Scientist: A tyrosine, following a proline and a glycine on a strand, marks this site on the DUF3299 domain-containing protein from Comamonadaceae.

The target is: MTISRRQALTLCAALAAGHAVPSLAAGPRTIGWDDLIPKAWNPWAEFSSGGVNLKTLSDEDPRARAALQRLRKIWDEAPVVTSLDGTVVRLPGYVVPLEQTAQGMRELLLVPHFGACIHTPPPPANQVVHVVLERPNKSLGTMDTIWVTGRLSAAHAVSTHAASGYRLAGTNVERYAAPRG

The starting 64-residue minibinder is: MRRLRVEVVKEWDFDEERWINVYYEYYDNGIYVVYDDDYNPIGAYRYDEDGDAVLVGFYRRRKR

The predicted pose of the binder on its target:
């Protein structure tokens, strides 16, 4: 017994019309910084195979310069989680300003660590999100804690502050309210 | 190498959703080491000739 095309269409329509289970997760997917790291990525194993102890080498040693260039390349080229490309997400982080306009901040980096790109070097590129806001925001400052909602893209780019592995087309910004510590 | 000073910065960990202390230990060879709450090393840095910090070891522990 074969199923007719009309029976197959009816079954698909019945499945599509089954709205008995409402979604508990309406809206953008909330993600964290660990979600941005490919599980198999181990940058320290890649770097340490060179056999040079960076903690003890001077800046003038050509081997130290070469090792630091390799480390920077590993960080700047840090792989991304490609399955997140094109998804609408909500991600919290610290603000690093990139572009201020008369209408407010339009571009920023979002990072997971206080002082990153300012007091310490940038994180690996998969821990740096280049945010371009749909509307400039007048109330954002350096190291403010915010939520950014928007479409995430896997897009490596280099700015004056850092390499970023993700771009976020930000449609909404909210203050992140951390409990008092 | 001799430790010159320690600075403590409070940081909100977005994934763990808690405040952590981040310890910056500065040494006389121009290196500083950053530690988490449990005093695990999470970054080792030094300043280059332009005064910019450059990563020379470790990056953030991978667990909570």
């Amino acid at each position: 017994m074969t199923i007719s095309r009309r029976q197959a269409l009816t079954l698909c329509a019945a499945l599509a019309a089954g709205h008995a289970v409402p979604s508990l997760a309406a809206g953008p997917r909330t993600i964290g910084w660990d979600d941005l790291i490919p599980k198999a990525w181990n940058p320290w194993a890649e770097f340490s195979s060179g056999g040079v102890n960076l903690k003890t080498l001077s800046d003038e040693d050509p081997r130290a310069r070469a090792a630091l260039q390799r480390l920077r390349k590993i960080w700047d080229e840090a792989p991304v989680v490609t399955s997140l490309d094109g998804t609408v997400v909500r991600l919290p982080g610290y603000v690093v300003p990139l572009e201020q306009t008369a209408q407010g901040m339009r571009e920023l980096l979002l990072v997971p660590h206080f002082g990153a790109c300012i007091h310490t070097p940038p994180p690996p590129a998969n821990q740096v999100v280049h945010v371009v806001l749909e509307r400039p925001n007048k109330s954002l400052g350096t190291m403010d804690t915010i939520w950014v909602t928007g479409r995430l893209s896997a897009a490596h780019a280099v700015s004056t502050h850092a390499a970023s592995g993700y771009r976020l087309a930000g449609t909404n910004v909210e203050r992140y309210a951390a409990p008092r510590g | 190498m001799r430790r010159l000073r320690v600075e403590v910065v409070k940081e909100w960990d977005f994934d763990e959703e808690r405040w952590i202390n981040v310890y910056y230990e500065y040494y006389d060879n121009g290196i500083y080491v950053v530690y988490d709450d449990d005093y695990n090393p999470i970054g080792a840095y030094r300043y280059d000739e332009d005064g910019d910090a450059v990563l020379v070891g470790f990056y953030r522990r991978r667990k909570r």

Colleague: All structures and outcomes here are computed expectations, and real binding may differ. Substitutions are in the binder, and the partners they touch are the target's.

Scientist: What does p.Phe14Met/p.Tyr59Gln do?

Colleague: Loop residue Phe14 rests against Pro92, Gly93, Tyr94, Thr145 and Tyr176. Tyr59, on strand 5, meets Trp75, Pro123 and Pro124 and hydrogen-bonds to His113. Predicted affinity is much lower. No reliable binding mode emerges, perhaps because both rings are gone.

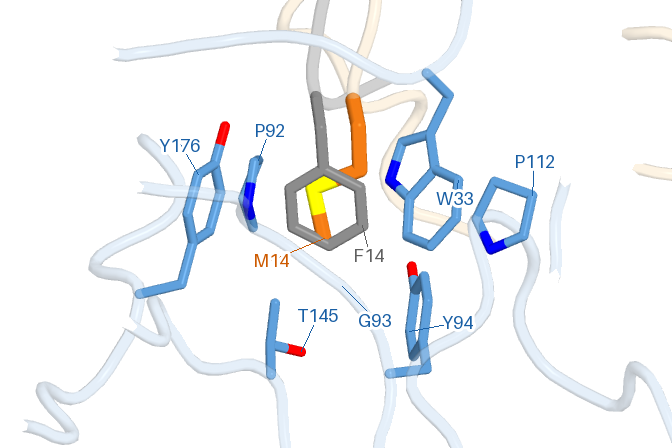
p.Phe14Met, old side chain gray and new orange, with target residues including Tyr94 and Tyr176 in blue. The close-ups each come from a single predicted structure, whose polar contacts are dashed; the text follows the consensus of the predictions, so the two can differ.

Scientist: And p.Phe14Met/p.Arg60Asn?

Colleague: Phe14 has those same partners, while Arg60 has no lasting one. The calculation strongly disfavors this candidate. Its placement is again uncertain, casting suspicion on the shared loss of phenylalanine.

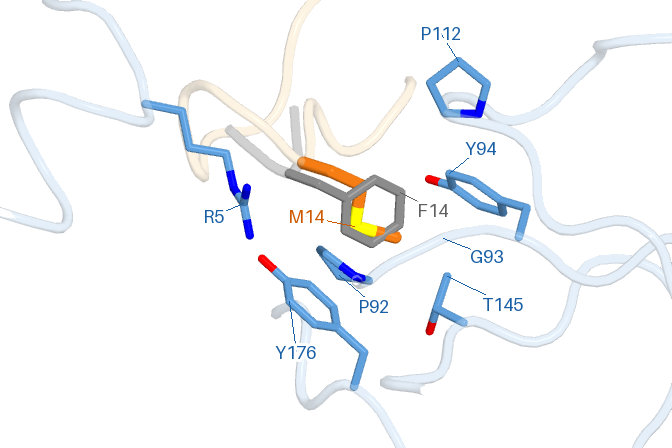
p.Phe14Met near target Pro92, Tyr94 and Thr145.

Scientist: What about p.Glu11Val/p.Trp19Tyr/p.Gly57Ala?

Colleague: On strand 1, Glu11 hydrogen-bonds to His113 and the Phe114 backbone. Trp19 bonds to the Pro179 backbone, and Gly57 grazes Trp44. Predicted affinity is essentially unchanged, so the start remains the incumbent. The replacements make only glancing contacts, suggesting those bonds are dispensable here.

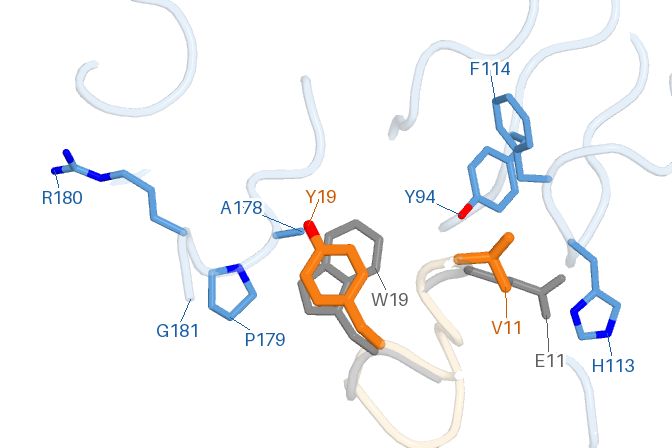
p.Glu11Val/p.Trp19Tyr near target His113, Phe114 and Pro179.

Scientist: How does p.Ala53Pro/p.Phe58Ile fare?

Colleague: On strand 5, Ala53 touches Pro121 and Phe58 skims Trp44. The pair is strongly favored by the calculation and becomes the incumbent. Pro53 spans His119, Thr120 and Pro121, while Ile58 nestles among Pro43, Trp44, Phe47, Leu71 and Trp75. Both plausibly improve the nonpolar fit, though their contributions cannot be separated.

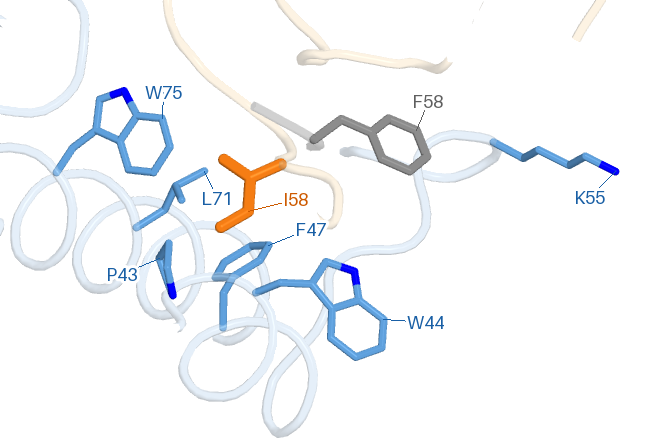
p.Phe58Ile among target Trp44, Phe47, Leu71 and Trp75.

Scientist: And p.Val9Ile/p.Phe14Asn/p.Gly57Phe?

Colleague: Val9 leans on Phe114, Phe14 covers the Tyr94 patch, and Gly57 now brushes Leu71. Predicted affinity falls far below the incumbent's. No dependable complex appears; polar asparagine may replace the ring poorly.

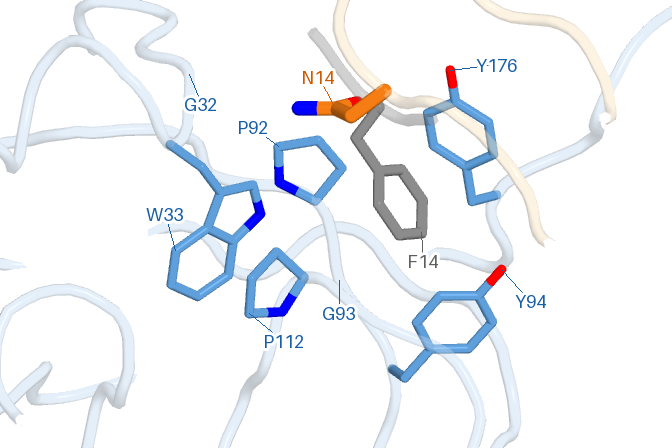
p.Phe14Asn overlaid on the earlier pose, near target Trp33 and Tyr94.

Scientist: What comes of p.Val6Thr/p.Asp52Asn/p.Gly57Ala?

Colleague: Only Gly57 reaches the target, faintly, at Leu71. Predicted affinity is higher, and all three carry forward. Ala57 contacts Lys55 and Leu57, and binder Tyr47 gains a hydrogen bond to His119. The methyl may fill a small gap, although it brings no net gain in the earlier combination.

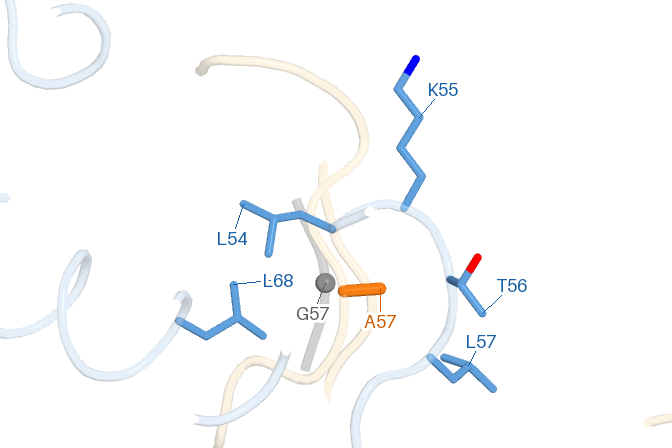
p.Gly57Ala near target Lys55 and Leu57, with the old binder overlaid on the new pose.

Scientist: And p.Val34Thr/p.Tyr45Leu/p.Ala57Ile/p.Arg62His?

Colleague: Val34 grazes Thr120, Tyr45 covers Thr120 and Pro121, Ala57 meets Lys55 and Leu57, and Arg62 touches His113. The calculation heavily disfavors the set. The binder shifts, leaving Thr34 and Leu45 unpartnered and Ile57 at Trp75 and Pro123. Losing a ring or crowding position 57 could explain that.

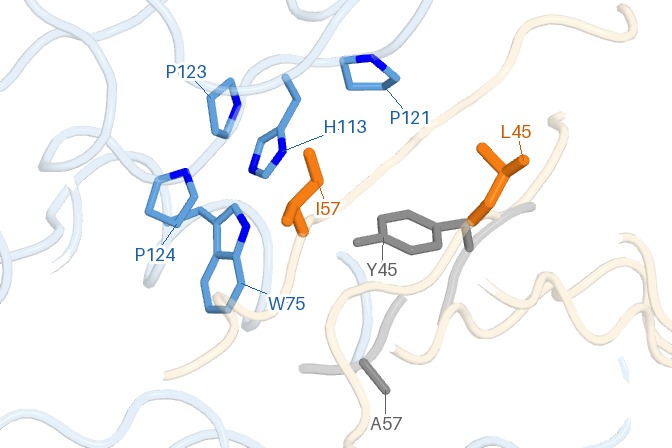
p.Tyr45Leu/p.Ala57Ile with target Trp75, Pro121 and Pro123, the old binder overlaid on the new pose.

Scientist: What about p.Glu17Gly/p.Asn29Phe/p.Ala57Tyr/p.Arg61Thr?

Colleague: Glu17 skims Tyr176, Asn29 has no partner, Ala57 sits as before, and Arg61 lies against Trp44. Much lower affinity is predicted. Tyr57 meets Leu54 instead, and Thr61 hardly reaches Trp44. Tyrosine may be too bulky here.

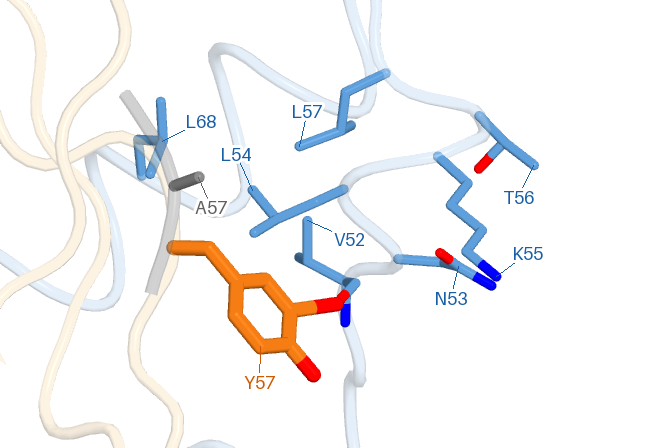
p.Ala57Tyr near target Leu54, Lys55 and Leu57.

Scientist: And p.Ile58Arg/p.Arg62Ile?

Colleague: Ile58 now contacts Trp44, Leu54 and Trp75, pairing backbones with Leu54; Arg62 touches His113. This is strongly disfavored by the calculation. Arg58 merely brushes Trp75, and Ile62 disengages. A charge probably suits that greasy patch poorly.

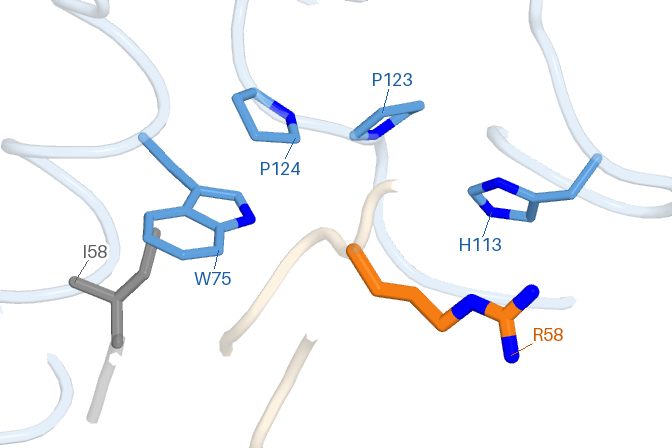
p.Ile58Arg near target Trp75 and Pro123, with the old binder overlaid on the new pose.

Scientist: How about p.Tyr35Ser/p.Pro41Val/p.Pro53Ala?

Colleague: Only Pro53 has steady partners, Ile118 through Pro121. Predicted affinity is far lower. Ala53 keeps just Pro121, suggesting the proline ring fits this target loop, though the other substitutions could disturb the binder's fold.

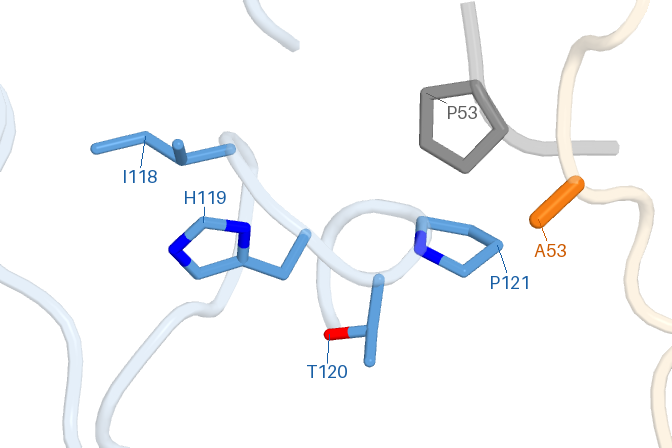
p.Pro53Ala beside target Ile118 through Pro121.

Scientist: And p.Ile31Leu/p.Tyr59Arg/p.Arg62Ala?

Colleague: In the incumbent, these touch Leu57, Lys55 and His113, respectively. The calculation disfavors the candidate by a wide margin. All three contacts vanish as the binder moves, so together they may help position it.

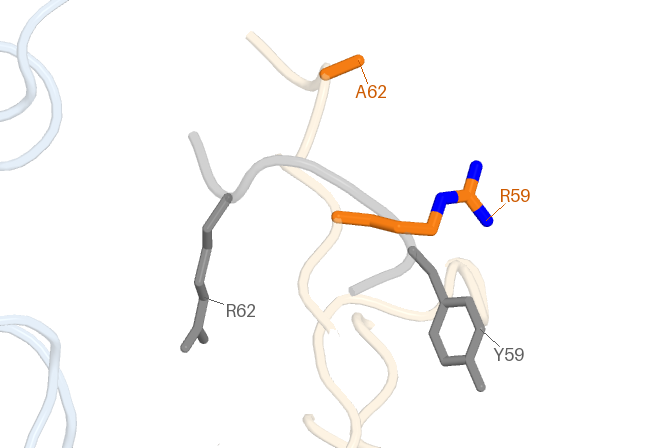
p.Tyr59Arg/p.Arg62Ala, the old binder overlaid on the new pose, with no target residue close enough to draw.

Scientist: What does p.Phe14Glu/p.Arg46Lys/p.Arg61Gly do?

Colleague: Phe14 occupies the Tyr94 patch, Arg46 forms a salt bridge with Asp59, and Arg61 meets Trp44. Predicted affinity drops steeply. Glu14 only grazes Gly32 and Trp33, and the others lose contact, despite lysine's retained charge. Like methionine and asparagine, glutamate lacks the flat ring this patch seems to prefer.

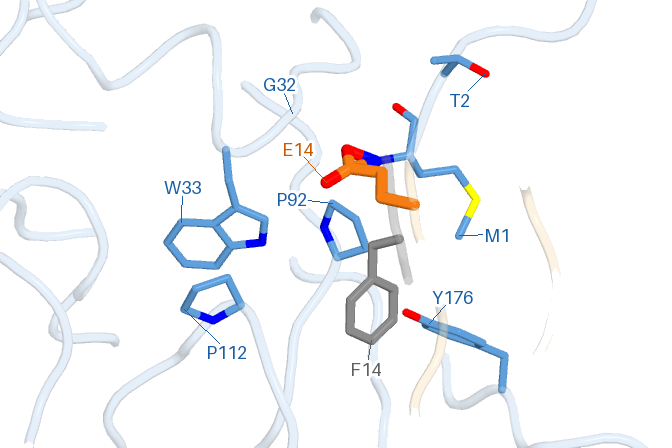
p.Phe14Glu near target Gly32, Trp33 and Pro92.

Scientist: And p.Glu17Arg/p.Ala44Ser/p.Tyr45Phe/p.Arg46Val?

Colleague: Glu17 skims Tyr176. On strand 4, Ala44 brushes Leu57, Tyr45 covers Thr120 and Pro121, and Arg46 pairs with Asp59. The calculation strongly disfavors this combination. Phe45 keeps its partners, but the binder shifts and backbone bonds to target Leu54 and Ser58 break. The missing salt bridge is a plausible contributor.

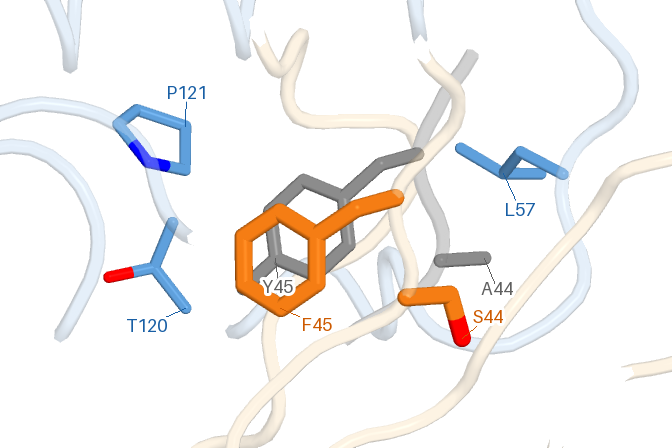
p.Ala44Ser/p.Tyr45Phe with target Leu57, Thr120 and Pro121.

Scientist: What about p.Asp15Trp/p.Val56Leu/p.Tyr59Val/p.Arg64Tyr?

Colleague: Asp15 hydrogen-bonds to the Trp33 and Asp34 backbone, Val56 pairs backbones with Ser58, Tyr59 touches Lys55, and Arg64 bridges to Asp34. Predicted affinity is lower. Trp15 reaches Trp33, Pro112 and His113, and Tyr64 reaches Trp75, Pro123, Pro124 and Gln127. Those gains apparently cannot offset strand 5's lost contacts with target Leu54, Lys55 and Leu57.

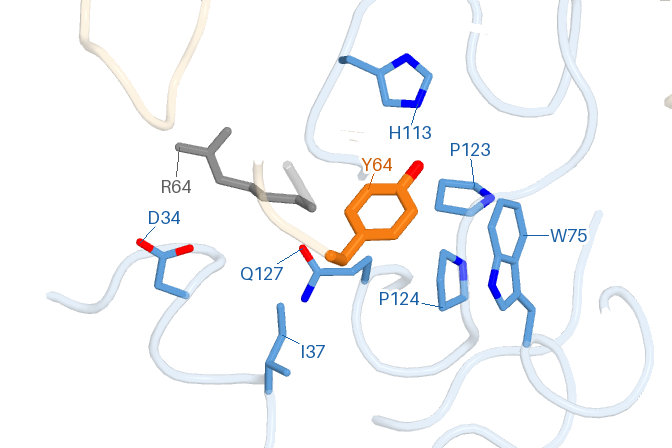
p.Arg64Tyr near target Asp34, Trp75 and Gln127.

Scientist: And p.Arg5Tyr/p.Ile20Gln/p.Asn40Glu/p.Arg60Lys?

Colleague: None has a lasting target partner. The calculation favors this candidate, making it the incumbent. The replacements also stay unpartnered, so their contacts do not explain it. Elsewhere, Ile58 trades Trp75 for Leu68, Arg62's backbone bonds to Trp44, and Lys63 meets Ile37.

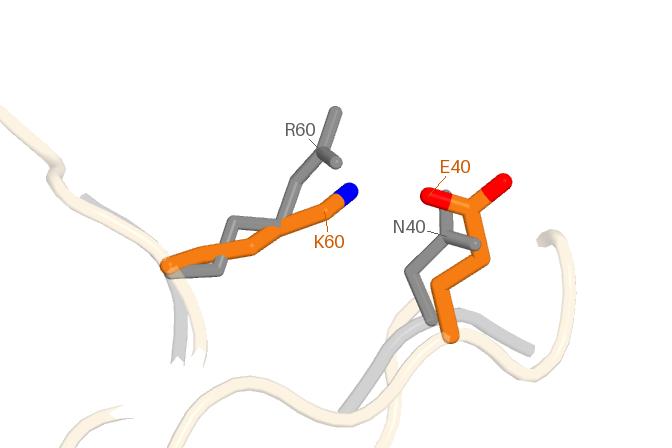
p.Asn40Glu/p.Arg60Lys, with no target residue close enough to draw.

Scientist: How does p.Ala44Ile/p.Tyr47His/p.Ile58Tyr fare?

Colleague: Ala44 brushes Leu57, Tyr47 bonds to His119, and Ile58 sits among Trp44, Leu54 and Leu68. Far lower affinity is predicted. His47 loses the bond, while Tyr58 loses Leu68 and its backbone pairing. Histidine may be too short, and tyrosine, like the original phenylalanine, may fit less well than isoleucine.

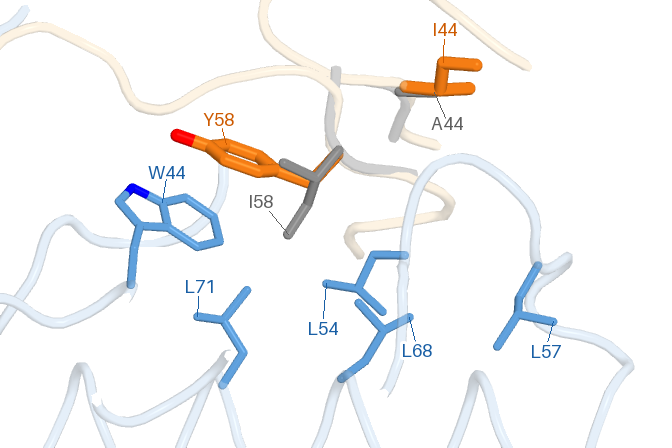
p.Ala44Ile/p.Ile58Tyr with target Trp44, Leu54 and Leu68.

Scientist: And p.Lys10Thr/p.Glu11Val/p.Trp19Asp/p.Tyr47Asn?

Colleague: Lys10 grazes Gly181; Glu11 bonds to His113 and Phe114, Trp19 to Pro179, and Tyr47 to His119. The set is heavily disfavored by the calculation. The binder shifts, and among the replacements only Asp19 engages, bridging to Arg180. Since valine at 11 is tolerated earlier, positions 19 and 47 are likelier causes.

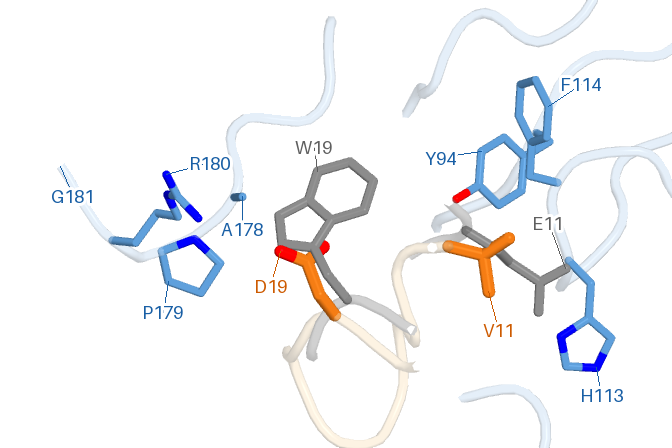
p.Glu11Val/p.Trp19Asp near target His113, Pro179 and Arg180.

Scientist: What about p.Val22Ile/p.Ile31Val?

Colleague: Val22 has no partner, and Ile31 now only skims Leu57. Predicted affinity holds about level, and the incumbent stays. Val31 settles against Leu57, but these conservative swaps seem to matter little.

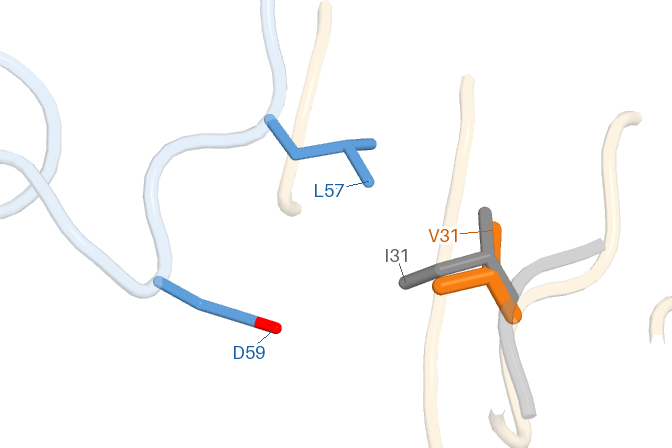
p.Ile31Val near target Leu57 and Asp59.

Scientist: Which design comes out best?

Colleague: It combines p.Ala53Pro/p.Phe58Ile, p.Val6Thr/p.Asp52Asn/p.Gly57Ala and p.Arg5Tyr/p.Ile20Gln/p.Asn40Glu/p.Arg60Lys, with a confidently modelled interface and much higher predicted affinity than the start.

Its sequence is: MRRLYTEVVKEWDFDEERWQNVYYEYYDNGIYVVYDDDYEPIGAYRYDEDGNPVLVAIYKRRKR

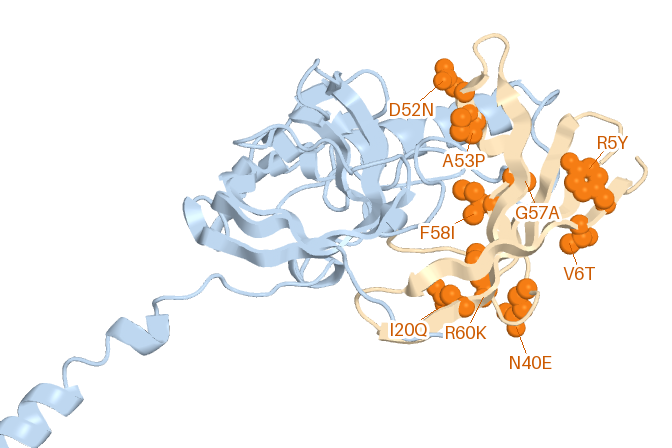
The final complex, target pale blue and binder pale orange, with substituted side chains as orange spheres.

Scientist: So what does this target want?

Colleague: The predictions favor phenylalanine at binder position 14 against target Tyr94, proline at 53 against the His119 loop, small alanine at 57, and branched, nonpolar isoleucine at 58 beside Trp44. They also favor retaining an aromatic ring at 45, Arg46's salt bridge, Tyr47's hydrogen bond, Tyr59, and strand 5's backbone pairing with target Leu54 and Ser58. They disfavor losing the ring at 14, bulk at 57, and charged or aromatic residues at 58. Because the substitutions come in groups, each preference remains an inference.